The target is an N-acetyltransferase domain-containing protein from bacteria.

Target sequence: MSPDITIARESPLGADLSELHARHTAAMHADTPPGSIHMLPADALAAPGIAFFVMRRAGVPVGMGAFKRMSAQEAEIKSMHVLSELRGHGLARVMLDHLIAEARAEGITRLSLETGAQASFEAARQLYLRAGFTECPPFASYRPDPNSVFLTRSI

Starting minibinder sequence: ESEPQRFIRFLKEQGLYDAFRDALKKNYPEYADDVDRAFDNVQAGKPTEYDEKVMAGIMFIFNMLFGPYPPHQ

The predicted pose of the binder on its target:
């Protein structure tokens, strides 16, 4: 029998996701540098191009991840989070592999992301490096930032 | 002022409130009434527990699109 882990595309507005949202927000506030609001392009509000996925164990949300399309063939990974009590069981890599497969199915050939340079983000950086991502210059509207590492991979 | 009320005030100060609220309903039409109720009830100081959960998702979407809120010094 398969484990009861599932990953599916869902709306971020589902009410049972509130704990994941709270944990993700707290982690970002703890390490996020000041002044990070980027200019809103008008097309981002009209058609954001976000694909959002939830990992569930026995129906309970335990992780999430998203990608935001940047062009016909490129997307940015956003909001990867697996609950801390479940880390170390390979679930973050399972989530990442699922995002790669879903992006590939949509015709995406390159995934990029921004993550923290701080020690608290070392596990995240190693996850992506082990999955074949490599360091790259800032992409899209990002600027160089000593608190940021930019990673990319062909998929 | 609650954290969600501060978020709404921030959106209005940035001139983003109407556009973001409309974009949420366009992109998540199955939640359009929930979005409207959550915004209205939070502003009125009378959110239900469900409204607070919806607002948490709304703030999460904003953060996915535009970076963390509120910004640090």
């Amino acid at each position: 029998m398969s484990p009861d882990i599932t990953i599916a595309r869902e709306s971020p507005l589902g009410a049972d996701l509130s704990e994941l949202h709270a944990r993700h927000t707290a982690a970002m506030h703890a390490d996020t540098p000041p002044g990070s609001i980027h200019m809103l392009p008008a097309d981002a509000l009209a058609a954001p191009g976000i694909a959002f996925f939830v990992m569930r164990r026995a129906g309970v949300p335990v992780g999430m991840g998203a990608f935001k399309r940047m062009s016909a063939q490129e997307a940015e990974i956003k909001s990867m989070h697996v609950l801390s009590e479940l880390r170390g069981h390979g679930l973050a890599r399972v989530m990442l592999d699922h995002l790669i497969a879903e992006a590939r199915a949509e015709g995406i050939t390159r995934l990029s992301l921004e993550t923290g340079a701080q020690a608290s983000f070392e596990a995240a950086r190693q996850l992506y490096l082990r999955a074949g991502f490599t360091e790259c210059p800032p992409f899209a509207s990002y600027r160089p930032d000593p608190n940021s590492v930019f990673l990319t991979r062909s998929i | 002022e609650s954290e969600p009320q501060r978020f709404i005030r921030f959106l209005k100060e940035q001139g983003l409130y109407d556009a973001f609220r409309d974009a949420l309903k366009k992109n998540y039409p199955e939640y359009a009434d929930d979005v409207d109720r959550a915004f209205d009830n939070v502003q009125a100081g009378k959110p239900t527990e469900y409204d607070e959960k919806v607002m948490a998702g709304i703030m999460f979407i904003f953060n996915m699109l535009f970076g963390p809120y509120p910004p640090h010094q």

Nothing here is measured in a lab: the structures and the effect of each substitution are computed predictions.

After H to G at position 72, the binder is predicted to hold the target about as tightly as the starting design, which remains the template. The binder's H72, in its tail, rests on target H29 and hydrogen-bonds to its backbone. Glycine only grazes target P34, so the histidine's contacts seem dispensable.

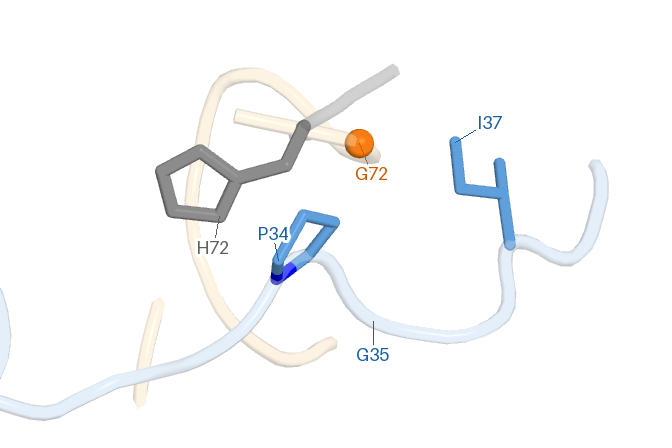
H to G at position 72, with the old binder overlaid on the new pose, the old side chain in gray, the new residue in orange and target P34, G35 and I37 in blue. Here and below, any dashes link polar atoms that lie close in one sampled model; the text counts only contacts that most of the models share.

In the design with H to L at position 72, predicted recognition of the target matches the template's. Leucine gives up target H29 and finds no lasting partner, so a hydrophobic side chain appears to add nothing here.

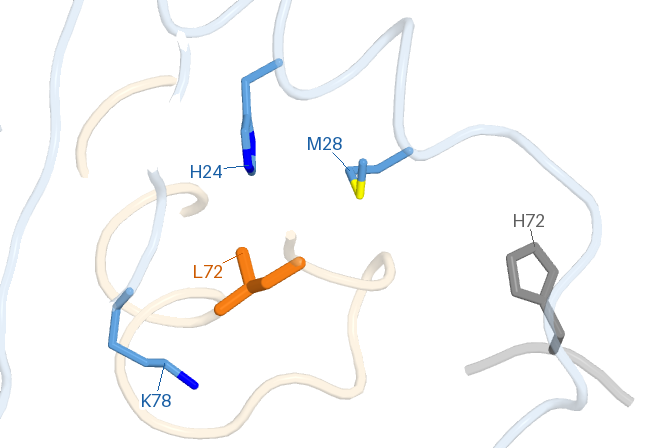
H to L at position 72, old binder overlaid on the new pose, with target H24, M28 and K78.

Note on Y to Q at position 28: predicted binding stays put. The binder's loop tyrosine lies against target S11, P12 and L13. In a shifted pose, glutamine keeps L13 and hydrogen-bonds to S11, which may offset the lost ring. The template keeps Y28.

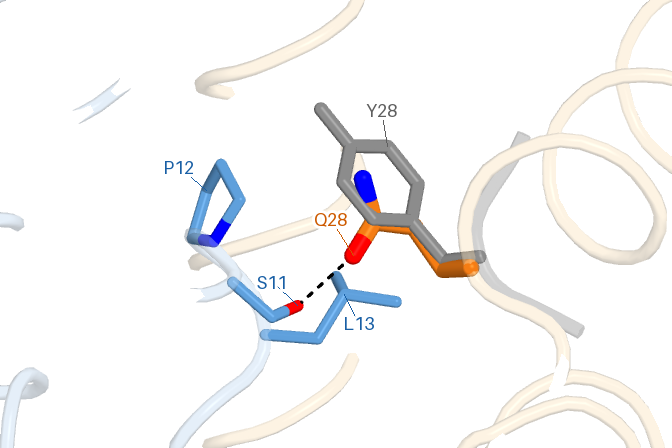
Y to Q at position 28, with target S11, P12 and L13.

E to H at position 30 is predicted to preserve the template's affinity. The loop glutamate only brushes target S11, and histidine makes no stable contact. The pose moves: binder H72 gains hydrogen bonds to target E114 and G116, while binder M64 loses its backbone bond to target K78. These changes may cancel, and the template stands.

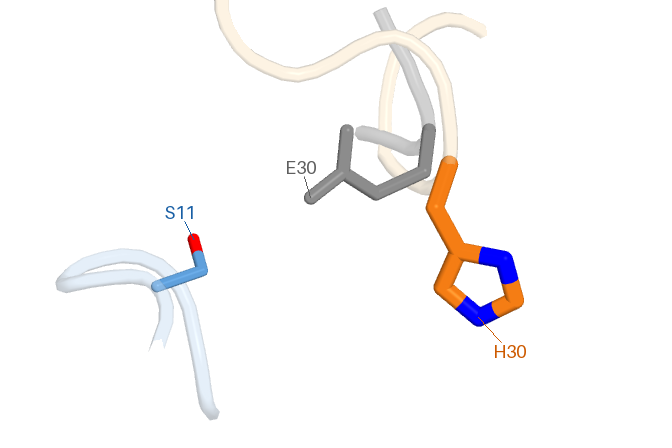
E to H at position 30, with target S11.

In terms of binding, H to S at position 72 is expected to leave the design on par with the template. Serine loses target H29 without a replacement, again suggesting that this contact matters little. The substitution is not carried forward.

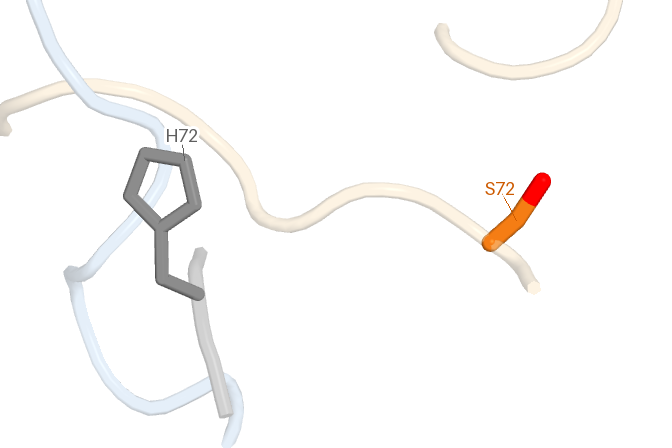
H to S at position 72, old binder overlaid on the new pose, with no target residue close enough to draw.

After G to L at position 57, the modelled binder holds the target more loosely than the template does. G57, in the binder's fourth helix, skims target P12, L13 and H21. Leucine may need more room than this spot offers, but the design cannot be placed reliably, so its contacts are unknown.

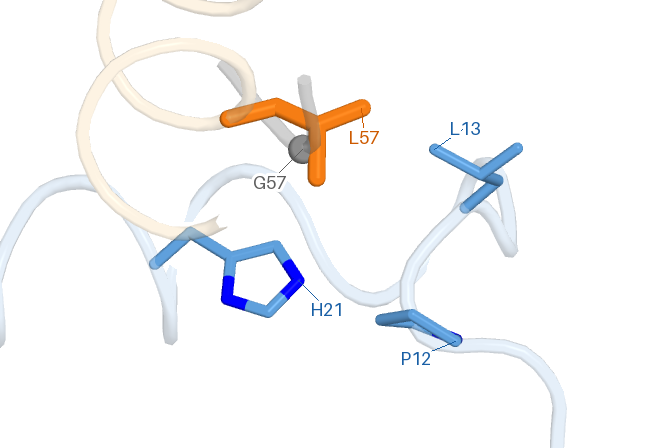
G to L at position 57, with target P12, L13 and H21.

With L to I at position 65, predicted recognition improves, and this design becomes the template. Leucine sits against target I50. In a shifted pose, isoleucine meets target L45 and P48 and makes a backbone hydrogen bond to target K68. Binder I58 also reaches target L13 and binder H72 bonds to target E114, though binder M64 loses its bond to target K78. Branching closer to the backbone may seat the helix better on this hydrophobic patch.

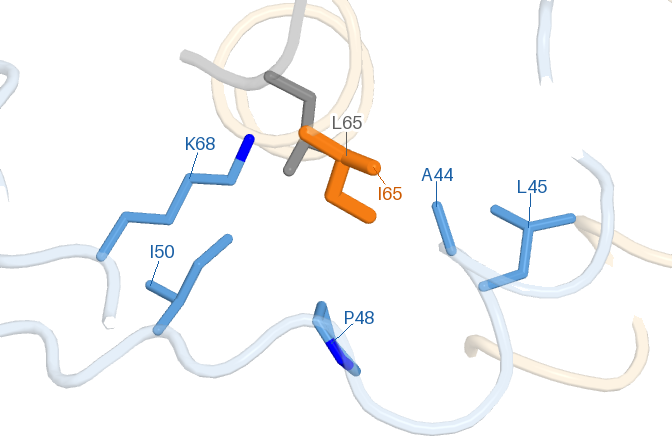
L to I at position 65, with target L45, P48, I50 and K68.

Note on M to D at position 64: computed binding goes down. Methionine touches target I50, whereas aspartate lies against target H24 and hydrogen-bonds to target S79, with a backbone bond to target K78. The new bonds probably fail to repay the cost of losing a hydrophobic side chain and partly burying a charge.

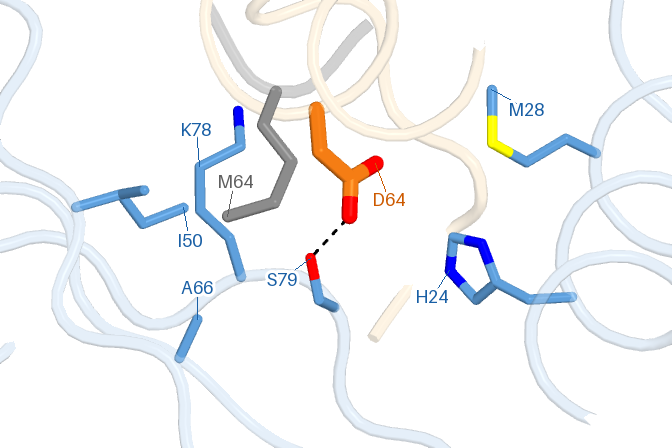
M to D at position 64, with target H24, I50, K78 and S79.

Y to M at position 28, compared with the template, is predicted to reduce affinity. Methionine keeps target L13 but loses S11 and P12, and binder Y31 comes off target G14. Glutamine, tolerated on the earlier template, bonds to S11, so keeping hold of that serine may matter more than having a ring.

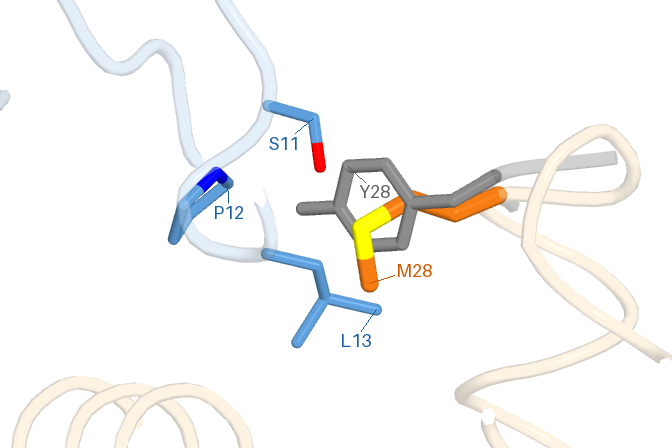
Y to M at position 28, with target S11, P12 and L13.

For binding the target, I to F at position 58 is expected to make the design inferior to the template. Both side chains rest on target L13, and binder L16 even gains target A42. The contacts do not explain the drop.

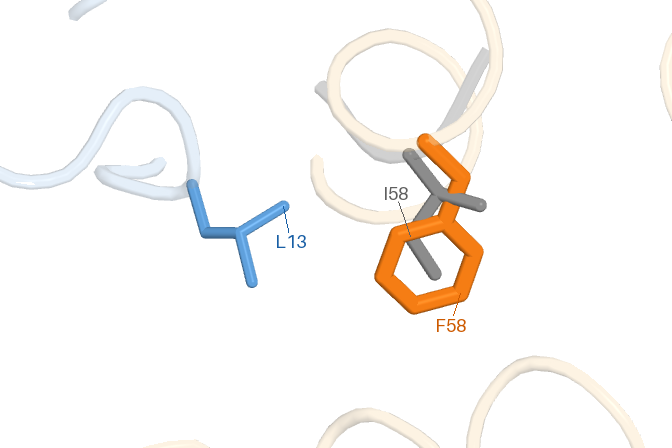
I to F at position 58, with target L13.

After F to D at position 62, the binder is predicted to hold on far more loosely than the template. Phenylalanine only grazes target L40, yet the aspartate design has no dependable placement. The ring may support the binder's own fold, a role poorly suited to a charged group.

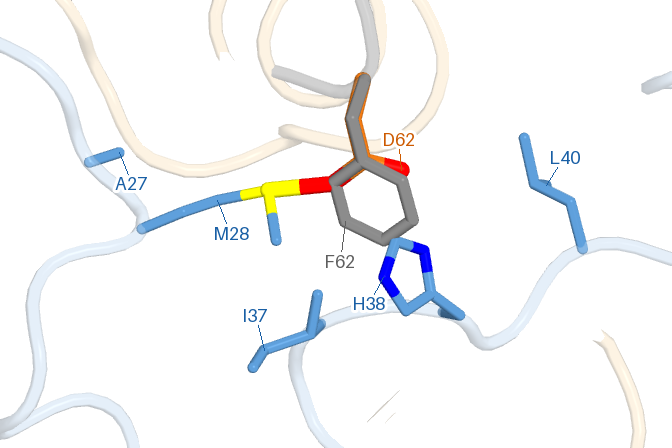
F to D at position 62, with target M28, I37 and L40.

In the design with I to V at position 61, modelled recognition is improved, making it the new template. Both residues contact target P12 and L13. Binder Y69 gains target P33, while binder K53 and I58 leave target S18 and L13, respectively. Valine, shorter by a carbon, may keep the hydrophobic contact with less crowding.

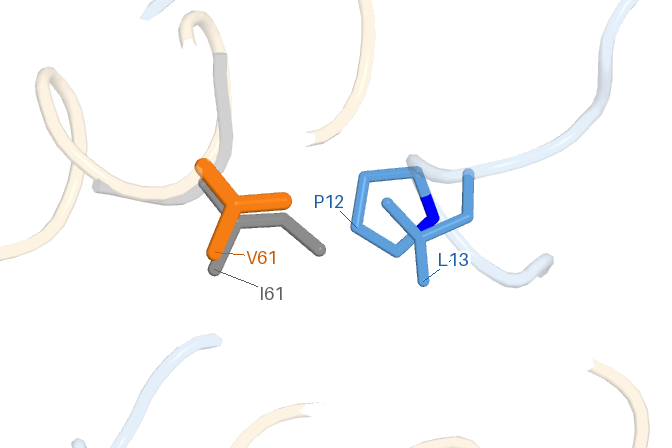
I to V at position 61, with target P12 and L13.

Note on Y to M at position 31: predicted binding falls. Tyrosine spans target S11, L13 and G14, while methionine reaches only L13. The broad ring seems to cover this target loop better, and new contacts from the binder's tail apparently do not compensate.

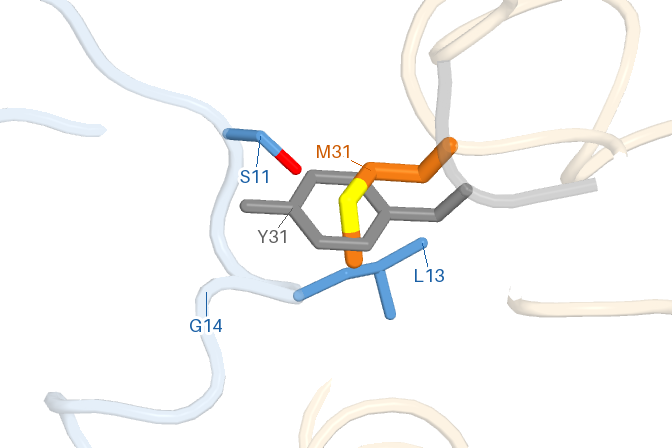
Y to M at position 31, with target S11, L13 and G14.

F to A at position 60 is predicted to enhance affinity over the template and is carried forward. Phenylalanine contacts the target's P12, H21, H24, F52, M64 and S79, of which alanine keeps only H21. The pose shifts, giving up some other contacts but bringing binder F10 onto target L40 and binder K53 and A56 onto target S18. Despite its wide reach, the ring may prop the helix away from a better fit.

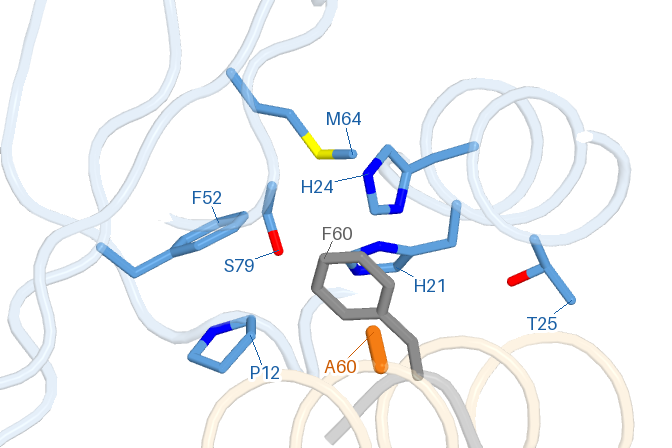
F to A at position 60, with target P12, H21, H24, F52, M64 and S79.

In terms of predicted binding, G to N at position 57 makes the design far inferior to the template. Where glycine makes only glancing contact, asparagine presses on target L13, S18 and H21 and hydrogen-bonds to the backbone of target L13, G14 and S18. The pose moves, parting binder K53 from target A15 and binder A56 from target S18. The added bulk probably costs more than the bonds return.

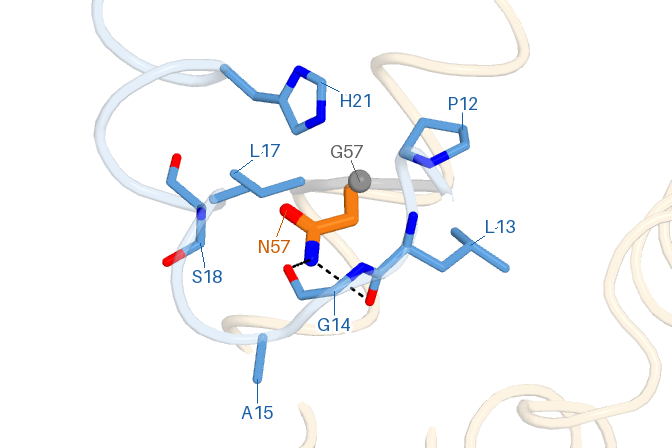
G to N at position 57, with target L13, G14, S18 and H21.

After G to Q at position 57, the computed hold on the target is much looser than the template's. Glutamine replaces glycine's light touch with packing against target L13, S18 and H21 and a bond to the backbone of target G14. Binder K53 and A56 lose the same partners as with asparagine, and binder M64 leaves target P12. Polar and hydrophobic replacements all fare worse, which points to a lack of space.

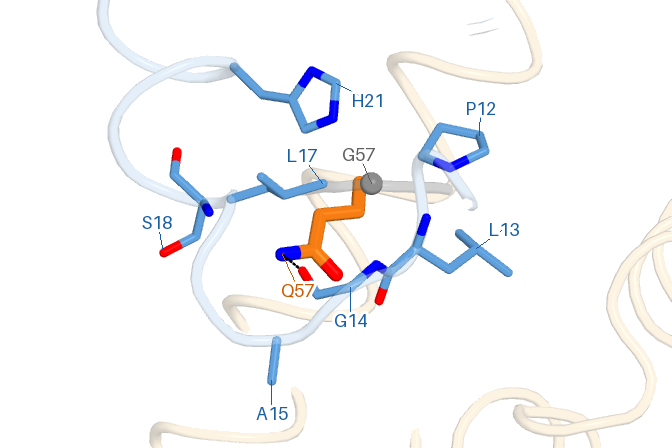
G to Q at position 57, with target L13, G14, S18 and H21.

With V to F at position 54, predicted recognition is poorer than in the template. Valine brushes target L13 and phenylalanine leans fully on it, but binder K53 loses target A15. The larger side chain may nudge this stretch of helix outward.

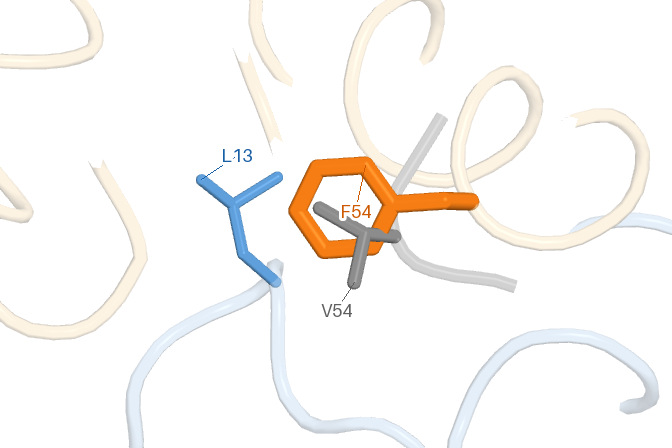
V to F at position 54, with target L13.

Note on M to Y at position 64: modelled binding drops sharply. In this template, methionine contacts target P12, I50, F52 and S79. Tyrosine keeps all but P12, and binder P68 comes off target M28. A rigid ring with a polar tip may fit less well than a flexible chain, though the contacts hardly explain so large a fall.

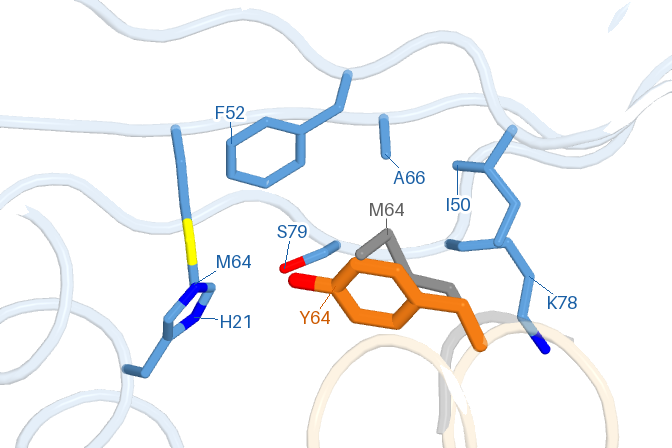
M to Y at position 64, with target I50, F52 and S79.

The best design overall combines L to I at position 65, I to V at position 61 and F to A at position 60. It is predicted to bind far better than the start, with a confidently modelled interface.

Final sequence: ESEPQRFIRFLKEQGLYDAFRDALKKNYPEYADDVDRAFDNVQAGKPTEYDEKVMAGIMAVFNMIFGPYPPHQ

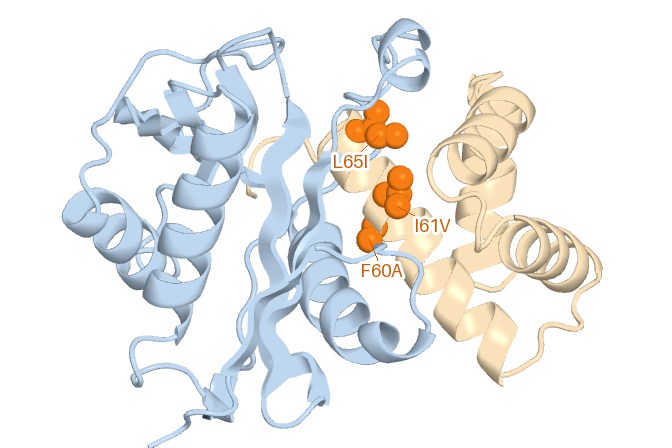
The final complex, with the target in pale blue, the binder in pale orange and side chains that differ from the start as orange spheres.

The predictions favor a binder whose fourth helix stays slim where it faces target P12, L13 and H21, with glycine at 57, alanine at 60 and valine at 61. Further along, they favor hydrophobic side chains: phenylalanine at 62, flexible methionine at 64 against target I50 and F52, and isoleucine at 65 against target A44 and P48. Binder F10 and F66 add packing around target L40, though neither is varied here. In the binder's loop, tyrosines at 28 and 31 cover target S11 to G14. Glutamine at 28 and substitutions at 30 and 72 are tolerated, at least in the starting design. The predictions argue against any enlargement at 57, even one that adds hydrogen bonds, and against aromatic rings at 54, 58, 60 or 64, aspartate at 62 or 64, and methionine at 28 or 31.